Substitutions in a minibinder against a secretion system C-terminal sorting domain-containing protein

The target is a secretion system C-terminal sorting domain-containing protein from Bacteroidota.

Target sequence: MSASAMNVMSAKFRIFVLMKNSLNRFGALLGIVFCGVGSLLAQGFELENGKAEHTFYPNADMPVDCTIHFKNIKKSPIVFAYEKVIVDFPTVWDVSFCDNRNCFASFLDKDTMAKVAPNGEASLKITVFPNGKADTAVVKYALWDYDNPSDRDTITWNIYIRWGAETKTWITEAVQVYPNPVVDVLNVSDLGNAAFDVVDSKGAVVKNTAPIDGRMDVSELAAGLYFIRCQSVGKVQTISFVKK

Starting binder sequence: DMPKAFIEFDYNDNEEDLEEVLRAAVKVQDEIKGVVMMRIKLPDGTIIYIMIRQEGDKVRVAVWHEGRKYLDEIIPLEEAYNKLLNKVKEILS

Folding the sequences together gives this model.
Amino acid sequence: MSASAMNVMSAKFRIFVLMKNSLNRFGALLGIVFCGVGSLLAQGFELENGKAEHTFYPNADMPVDCTIHFKNIKKSPIVFAYEKVIVDFPTVWDVSFCDNRNCFASFLDKDTMAKVAPNGEASLKITVFPNGKADTAVVKYALWDYDNPSDRDTITWNIYIRWGAETKTWITEAVQVYPNPVVDVLNVSDLGNAAFDVVDSKGAVVKNTAPIDGRMDVSELAAGLYFIRCQSVGKVQTISFVKK
Amino acid sequence: DMPKAFIEFDYNDNEEDLEEVLRAAVKVQDEIKGVVMMRIKLPDGTIIYIMIRQEGDKVRVAVWHEGRKYLDEIIPLEEAYNKLLNKVKEILS
């Protein structure tokens, strides 16, 4: 079963839509194993800094572009091709995956890229929307010259998203919560419609939400100690409460 | 699991184009009831990121620029266009 993808082009901007309609299946794989000397003859392309593996340390509170660059070093054009090898990626994170032609709202299984002229550069880009969740991801794609498949590498994104040293919101007032302890409904003062994180005692975000009429339903949270992490422009506030 | 869309836009100081792309983003969200993500490249090379995510019968709208979160609210969809436009204009000013 495959996800549906739809690409809407405008003269001024591009819209890429993915509609998930059904389930997964495995494709056929054909491979030829060559046993050769470790002397790396010149490939037709060169990875950024000669590295197949790239590590990114973005902030949990903001989207980030994680880009791997490569260059055609042949005297003729290259059409690059890529194929998914591993996607170990948190389901709460949203993603855009871009090649030099198109962006997609999911990780594509396999595709070819726009032609890259001699000495031209290209890239594959993952844009992560972490939705306030610190976590890790490992994404691997095979990348090769379409017309010379032995010119091949597996490129890797290692993405480590941690809490940032500074986070900001537009909230400028001290936040108060009551009752504390709370059973079902927590009153949250002076937030209006502002979204905030509810974090458990282990530091995990268990809720990313906003008050409704100055209230938050906490009836589904397990009993324990929790924190509301609010950010205002230039200031971070953390308010604790006990869920009974 | 939710339907997703991604919008890429290069802003070239044309306010009508900005209004058009933000209206398109809200229209797409109304149609898919999922997640609309945007990447707006500014003339100085910096990026505005936008997310519109379905939250029951409302949407979460968020805006980031240069490591700062300028908006993060859960509001009715009919309020989203004006909230997003006003915040993007604030960043641009």
């Amino acid at each position: 079963m495959s996800a549906s993808a739809m690409n809407v082009m405008s003269a001024k901007f591009r819209i890429f839509v993915l509609m998930k309609n059904s389930l997964n299946r495995f494709g056929a794989l054909l491979g030829i194993v060559f046993c050769g000397v470790g002397s790396l003859l010149a490939q037709g392309f060169e990875l950024e800094n000669g590295k197949a593996e790239h590590t990114f340390y973005p902030n949990a509170d903001m989207p980030v572009d994680c880009t791997i660059h490569f260059k055609n070093i042949k005297k003729s054009p290259i059409v690059f091709a890529y194929e998914k090898v591993i996607v170990d990626f948190p389901t709460v994170w949203d993603v855009s995956f871009c090649d030099n032609r198109n962006c997609f709202a999911s990780f594509l299984d396999k595709d070819t890229m726009a032609k890259v002229a001699p000495n031209g550069e290209a890239s594959l880009k993952i844009t992560v929307f972490p939705n306030g969740k610190a976590d890790t991801a490992v994404v691997k794609y095979a990348l090769w010259d379409y017309d010379n498949p032995s010119d091949r590498d597996t490129i890797t994104w290692n993405i480590y998203i941690r809490w940032g040293a500074e986070t900001k919101t537009w909230i400028t007032e001290a936040v108060q919560v009551y009752p504390n302890p709370v059973v079902d409904v927590l009153n949250v003062s002076d937030l209006g419609n502002a979204a905030f994180d509810v974090v458990d005692s282990k530091g995990a975000v268990v809720k990313n939400t906003a008050p409704i009429d100055g209230r938050m339903d906490v009836s589904e949270l397990a009993a324990g100690l929790y924190f509301i992490r609010c950010q205002s422009v230039g200031k971070v506030q953390t308010i604790s409460f006990v869920k009974k | 699991d939710m339907p997703k869309a991604f919008i890429e836009f290069d802003y070239n100081d044309n306010e009508e184009d900005l209004e058009e792309v933000l209206r398109a983003a809200v229209k797409v969200q109304d149609e898919i009831k999922g997640v609309v993500m945007m990447r707006i490249k500014l003339p100085d090379g910096t990026i505005i990121y936008i997310m519109i995510r379905q939250e029951g019968d409302k949407v979460r709208v968020a805006v980031w620029h240069e490591g700062r979160k300028y908006l993060d609210e859960i509001i009715p969809l009919e309020e989203a266009y004006n909230k997003l436009l006003n915040k993007v204009k604030e960043i641009l000013s």

All structures here, and all verdicts on whether a change helps, harms or preserves binding, are computed rather than measured.

The first variant is K4F/E20W. Binder K4, in the first strand, pairs its backbone with target L18 and forms a salt bridge with target D94. Binder E20, in the first helix, forms a salt bridge with target K12 and rests against target F13. Predicted binding is far weaker, and the starting design remains the incumbent. The variant has no reliable placement on the target, so its contacts cannot be read. Both substitutions trade a charge partner for a bulky aromatic ring, and this pair alone cannot show which matters more.

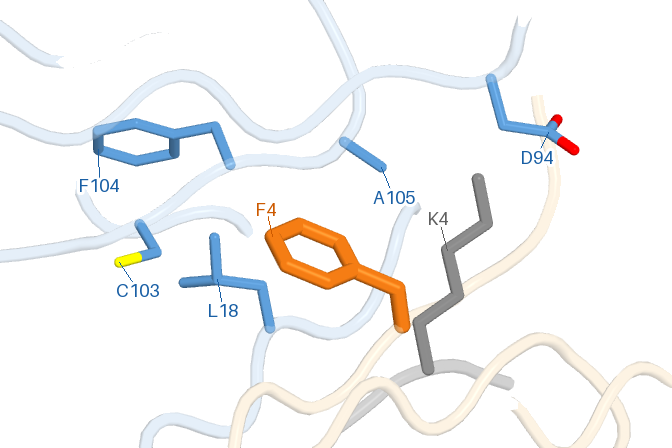
K4F near target L18, D94 and A105, with the old side chain in gray, the new one in orange and target residues in blue. The close-ups each come from a single predicted structure, whose polar contacts are dashed; only those that persist from model to model count as bonds in the text.

Next comes W64I/R68D. Binder W64, in the fourth strand, hydrogen-bonds to the backbone of target D61 and lies against target M62 and P63, while binder R68 has no lasting contact. The modelled interface deteriorates, and the incumbent stays. The binding mode becomes uncertain. Isoleucine has neither the broad ring nor the hydrogen-bond donor of tryptophan, which could explain the loss, though the charge reversal at 68 may contribute.

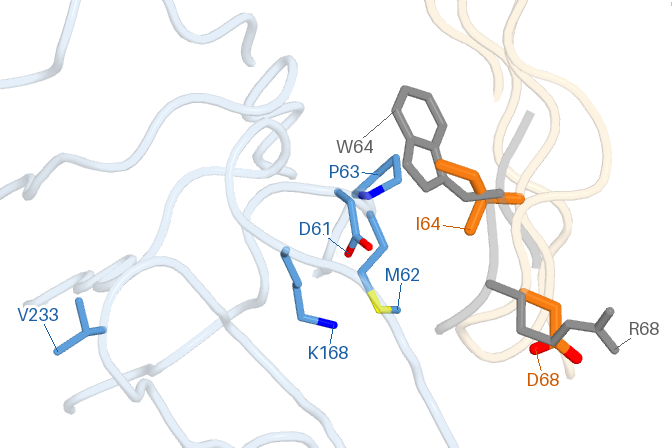
W64I/R68D, shown with target D61, M62, P63 and K168.

D1E lengthens the binder's N-terminal residue, which has no steady partner on the target. Computed binding is essentially unchanged, so the substitution is not kept. E1 finds no partner either, as might be expected when one acid replaces another at a loose chain end.

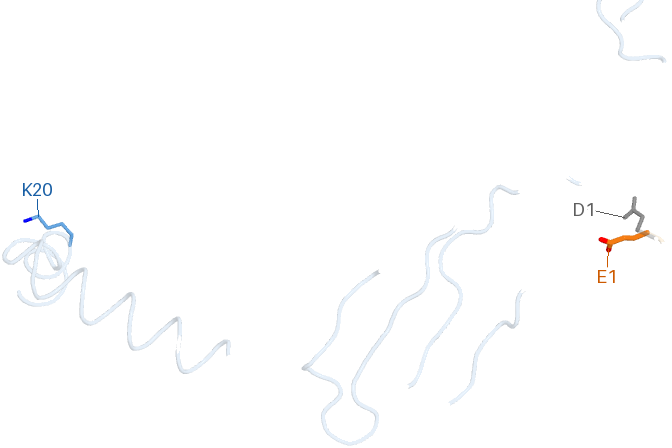
D1E beside target K20.

R68A/L71F changes two residues in the binder's fifth strand, neither in regular contact with the target. The modelled interface holds level, and the starting design carries on. The new side chains also stay clear of the target. Since R68 appears dispensable, W64I becomes the likelier cause of the earlier loss, although alanine does not test the effect of a negative charge at 68.

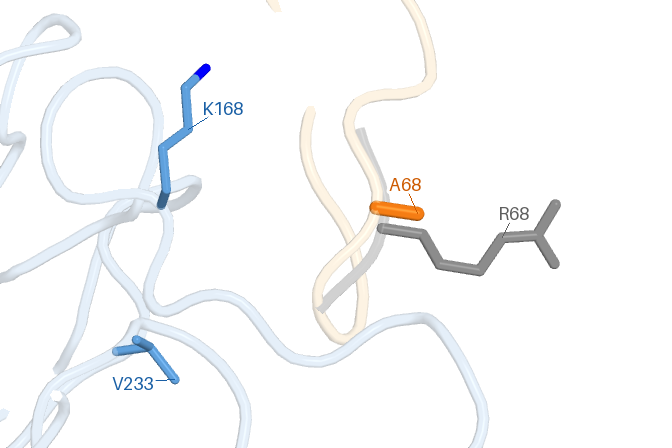
R68A with target K168 and V233.

M37E alters the binder's second strand, where methionine sits against target D94, V95 and F129. Computed binding drops sharply, and the variant is set aside. No dependable complex emerges. Glutamate would bring a negative charge next to target D94 and remove greasy surface from V95 and F129, and both effects probably count against it.

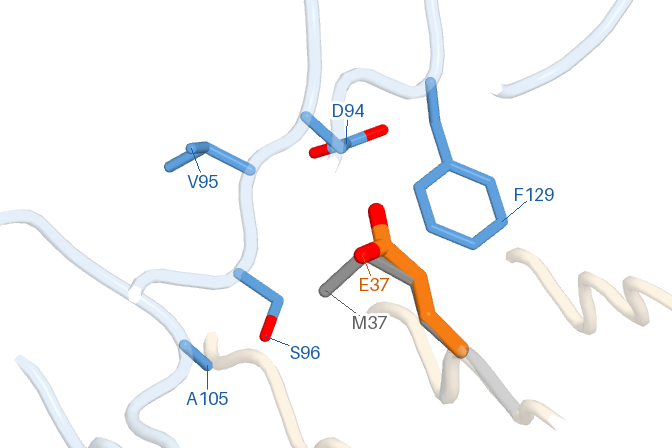
M37E laid onto the earlier design's pose, among target D94, V95 and F129.

In I32L/V35D, the binder's helix residue I32 starts out against target M19, and its second-strand V35 only grazes target D94. Predicted binding is weaker, leaving the incumbent in place. L32 touches target V17 instead of M19, and D35 sits close to the like charge of target D94. Repulsion is a plausible cause and would echo M37E, but the altered packing at 32 cannot be excluded.

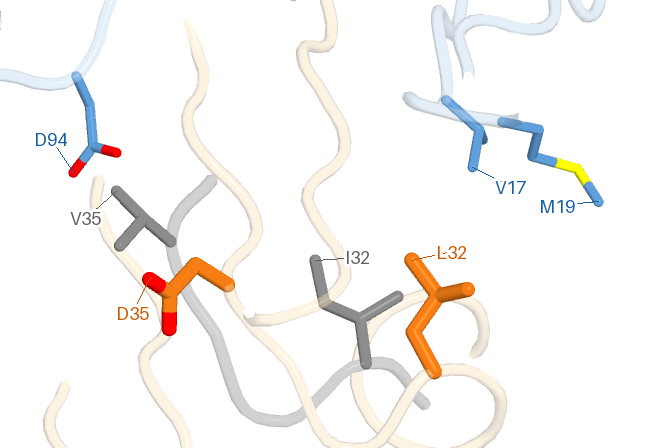
I32L/V35D with target V17, M19 and D94.

E20W is now tried alone, again replacing the binder glutamate that meets target K12 and F13. Computed binding stays about where it was, and the substitution is not adopted. W20 makes no persistent contact, and binder A24 and V28 lose touch with target F13 and I15. These helix contacts seem to have some slack. The result also points to K4F, alone or in combination, as the source of the first variant's large loss.

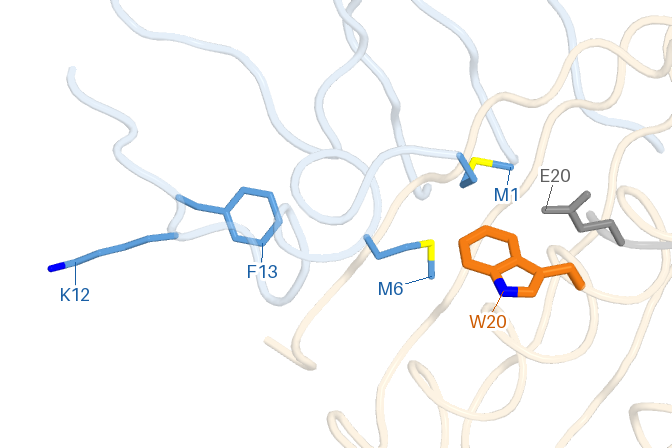
E20W near target K12 and F13.

The next variant is P3Y/R53K. Binder P3, just before the first strand, brushes target L18 and M19, and binder R53, in the third strand, forms a salt bridge with target D94. The modelled interface improves, and this variant becomes the incumbent. Y3 lies against target M19 and K20, while K53 keeps the salt bridge. Elsewhere, binder M51 gains contact with target D94, and binder W64 with target F129. The tyrosine ring probably covers surface that proline could hardly reach, but the gain belongs to the two substitutions together.

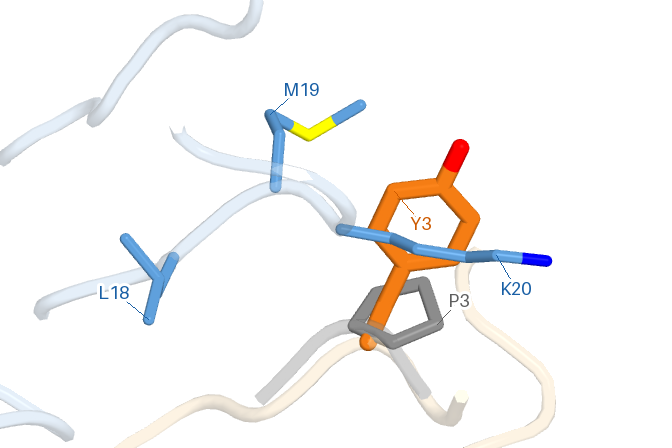
P3Y with target L18, M19 and K20.

On this new background comes F6E/M51R. Binder F6 pairs its backbone with target F16 and sets its ring against target S96, C103 and A105. Binder M51, in the third strand, contacts target D94 and F129. Predicted binding is much weaker, so P3Y/R53K remains the incumbent. E6 keeps the backbone pairing, hydrogen-bonds to target S96 and touches C103, F104 and A105. R51 makes a salt bridge with target D94 and a hydrogen bond to N131, but leaves F129. Binder R39 gains contacts, while binder F9, M37 and Y49 lose some. The new polar bonds look attractive and do not explain the result. One possibility is that they fail to repay the cost of partly burying two charged groups.

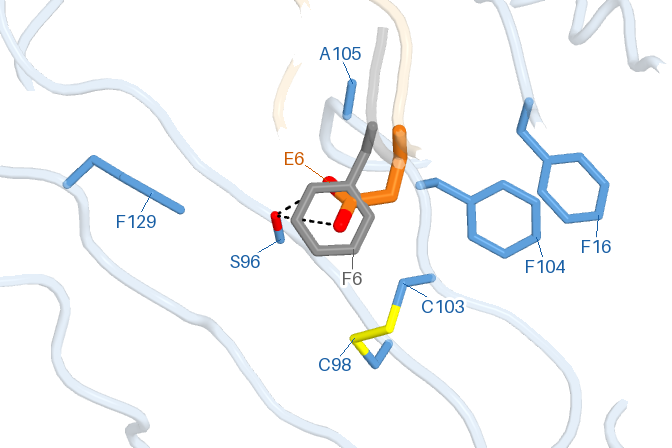
F6E among target F16, S96, C103, F104 and A105.

K69G removes a side chain in the binder's fifth strand that makes only glancing contact with target D61. Computed binding goes down, and the incumbent is retained. G69 has no steady contact, and binder F9 loses its contact with target K12. Glycine tends to destabilize strands, so the cost may lie in the binder's own fold, or in losing a weak attraction to target D61.

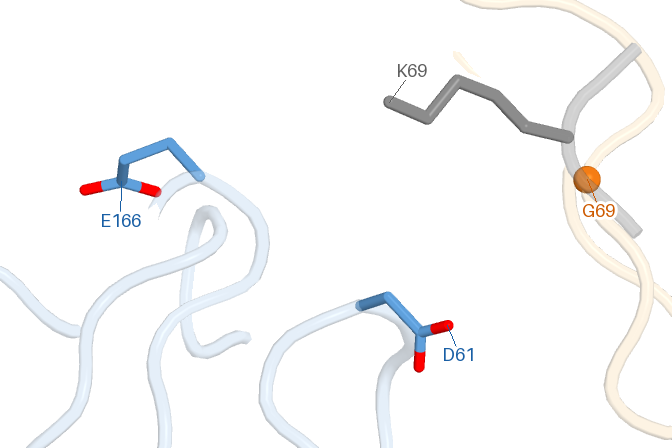
K69G with target D61 and E166.

A5R/R60F replaces binder A5, which fits against target V17 from the first strand, and binder R60, which just reaches target N131 from the fourth. The modelled interface deteriorates badly, and neither substitution is carried forward. The binder shifts on the target, with R5 only skimming target A105 and F60 touching nothing consistently. Binder K4 loses its backbone bond to target L18, and binder Y3 and F9 lose contact with target M19 and K12. A long, charged arginine probably cannot fit where alanine sat and disturbs the strand pairing, though it is not tested alone.

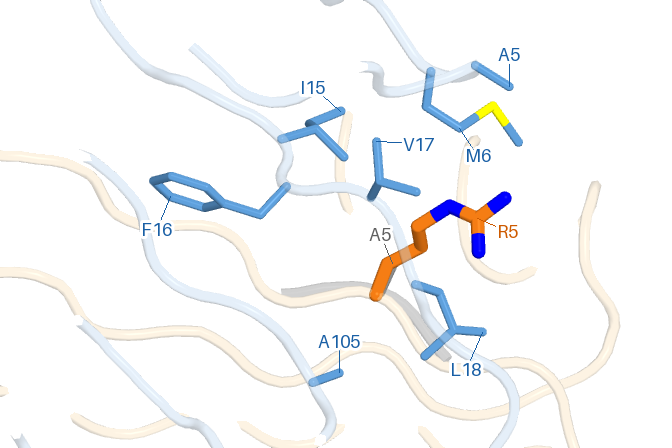
A5R with target I15, V17, L18 and A105, the old binder laid onto the new pose.

In A24E/M51Q, the residues replaced are binder A24, which meets target F13 from the helix, and binder M51, which lies against target D94 and F129. Predicted binding is stronger, and the variant takes over as incumbent, with Y3 and K53 retained. E24 reaches both F13 and I15 on the target. Q51 hydrogen-bonds to target D94 and N131 while staying against F129, and binder F6 loses contact with target A105. Unlike arginine, glutamine is neutral and close to methionine in size, which may let it add polar bonds without giving up packing. The longer side chain at 24 may help as well, and the two effects are not separated.

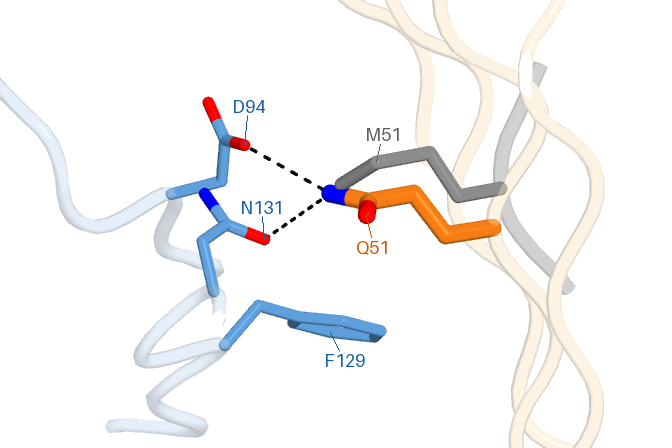
M51Q with target D94, F129 and N131.

F9L changes the binder's first strand where it meets target F13. There is no appreciable change in computed binding, and the incumbent keeps F9. L9 touches the same target residue, and binder R39 picks up a hydrogen bond to target T127. A sizeable hydrophobic group seems sufficient here, whether aromatic or not.

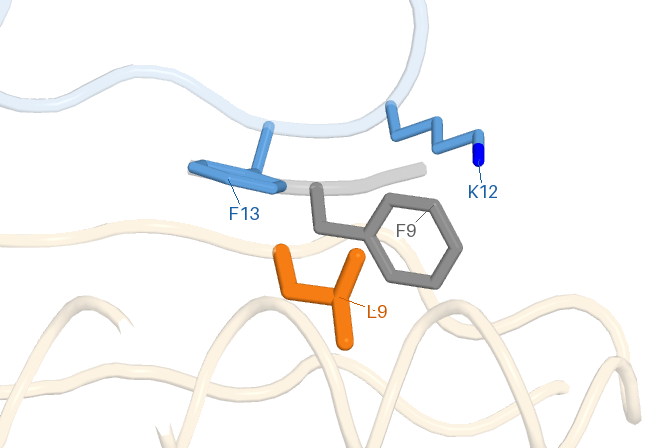
F9L beside target K12 and F13.

K4F/E24I follows. In the incumbent, binder K4 pairs with the backbone of target L18, touches K20 and forms a salt bridge with D94, while binder E24 rests on target F13 and I15. Computed binding falls steeply, and the incumbent stands. The model cannot settle on a placement for this variant. Both variants containing K4F show a large loss, which suggests that the lysine's link to target D94 matters or that a ring fits poorly there. E24I may add to the damage.

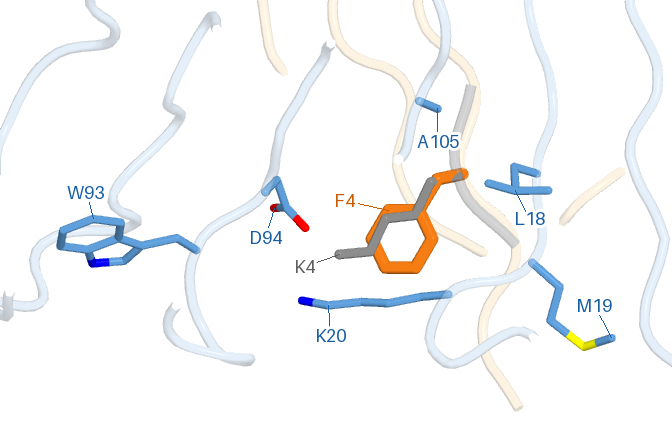
K4F with target L18, K20, W93 and D94.

D1T/M37A changes binder D1, which by now touches target K20, N21 and S22, and binder M37, still against target D94, V95 and F129. Predicted binding is far weaker, and both substitutions are dropped. The complex is too uncertain to give contacts. Alanine would leave a gap where methionine lay, so together with M37E this suggests a need for nonpolar bulk at 37. A share of the loss could still come from D1T.

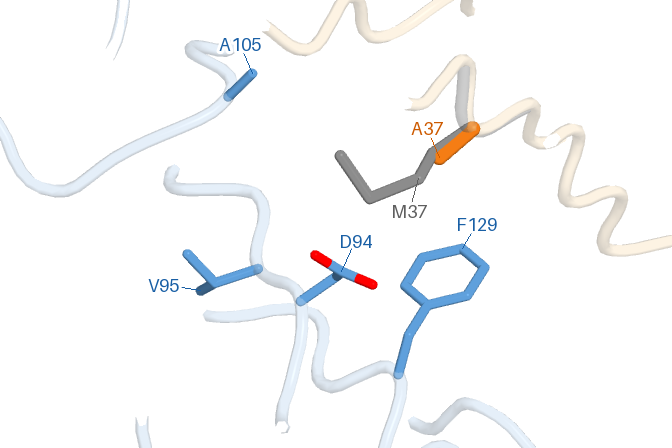
M37A laid onto the earlier design's pose, with target D94, V95, A105 and F129.

F6H replaces the binder phenylalanine that pairs with the backbone of target F16 and lies against S96 and C103. The modelled interface improves, making this variant the incumbent. H6 keeps those contacts and adds a hydrogen bond to target S96. Binder M37 gains contact with target A105, while binder E8 loses its salt bridge with target R14. Glutamate at 6 also bonded to S96, in a variant that fared much worse, so the bond may not be enough by itself. Histidine probably suits the site because it offers that bond from a flat, mostly neutral ring.

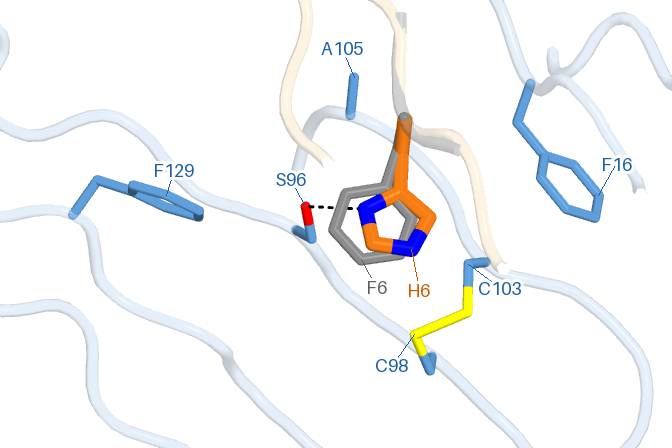
F6H among target F16, S96, C103 and A105.

The best design overall carries P3Y, F6H, A24E, M51Q and R53K. Its predicted binding is far stronger than that of the starting design, and its interface is modelled with confidence.

Final binder sequence: DMYKAHIEFDYNDNEEDLEEVLREAVKVQDEIKGVVMMRIKLPDGTIIYIQIKQEGDKVRVAVWHEGRKYLDEIIPLEEAYNKLLNKVKEILS

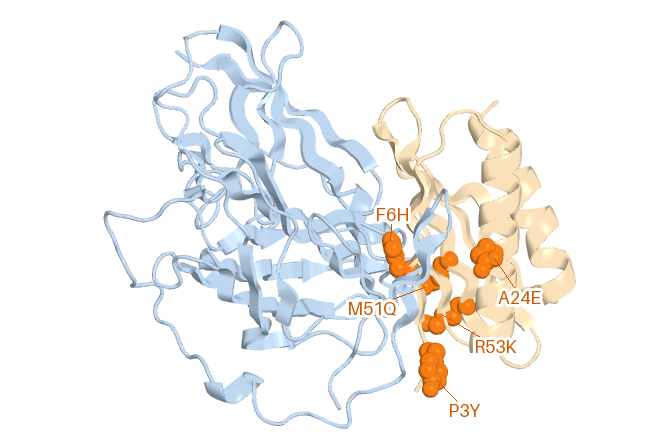
The whole final complex, with the target in pale blue, the binder in pale orange and the side chains that differ from the start as orange spheres.

The predictions favor a binder that lays its first strand alongside the target's, with binder positions 4, 6 and 8 pairing with the backbones of target L18, F16 and R14. Along that strand they favor lysine at 4, a small residue at 5, a hydrogen-bonding ring at 6 and a hydrophobe at 9, with tyrosine just ahead at 3. Binder I7, V21, E24 and V28 help cover target F13 and I15, and binder D17 pairs with target K12. The salt bridges from binder positions 8 and 20 appear dispensable.

Around target D94 and F129, the predictions favor positive charges at binder positions 4 and 53, a long nonpolar side chain at 37 and neutral glutamine at 51. Toward target D61 through D65, the large rings of binder Y49 and W64 supply both packing and hydrogen bonds, and binder R39 pairs with D65. The changes to avoid are acids near target D94, phenylalanine at binder position 4, a bulky charge at 5, charged residues at 6 and 51 together, smaller side chains at 37 or 64, and glycine at 69. Of these, only M37E and K69G are tested alone, so the rest are inferences from paired substitutions.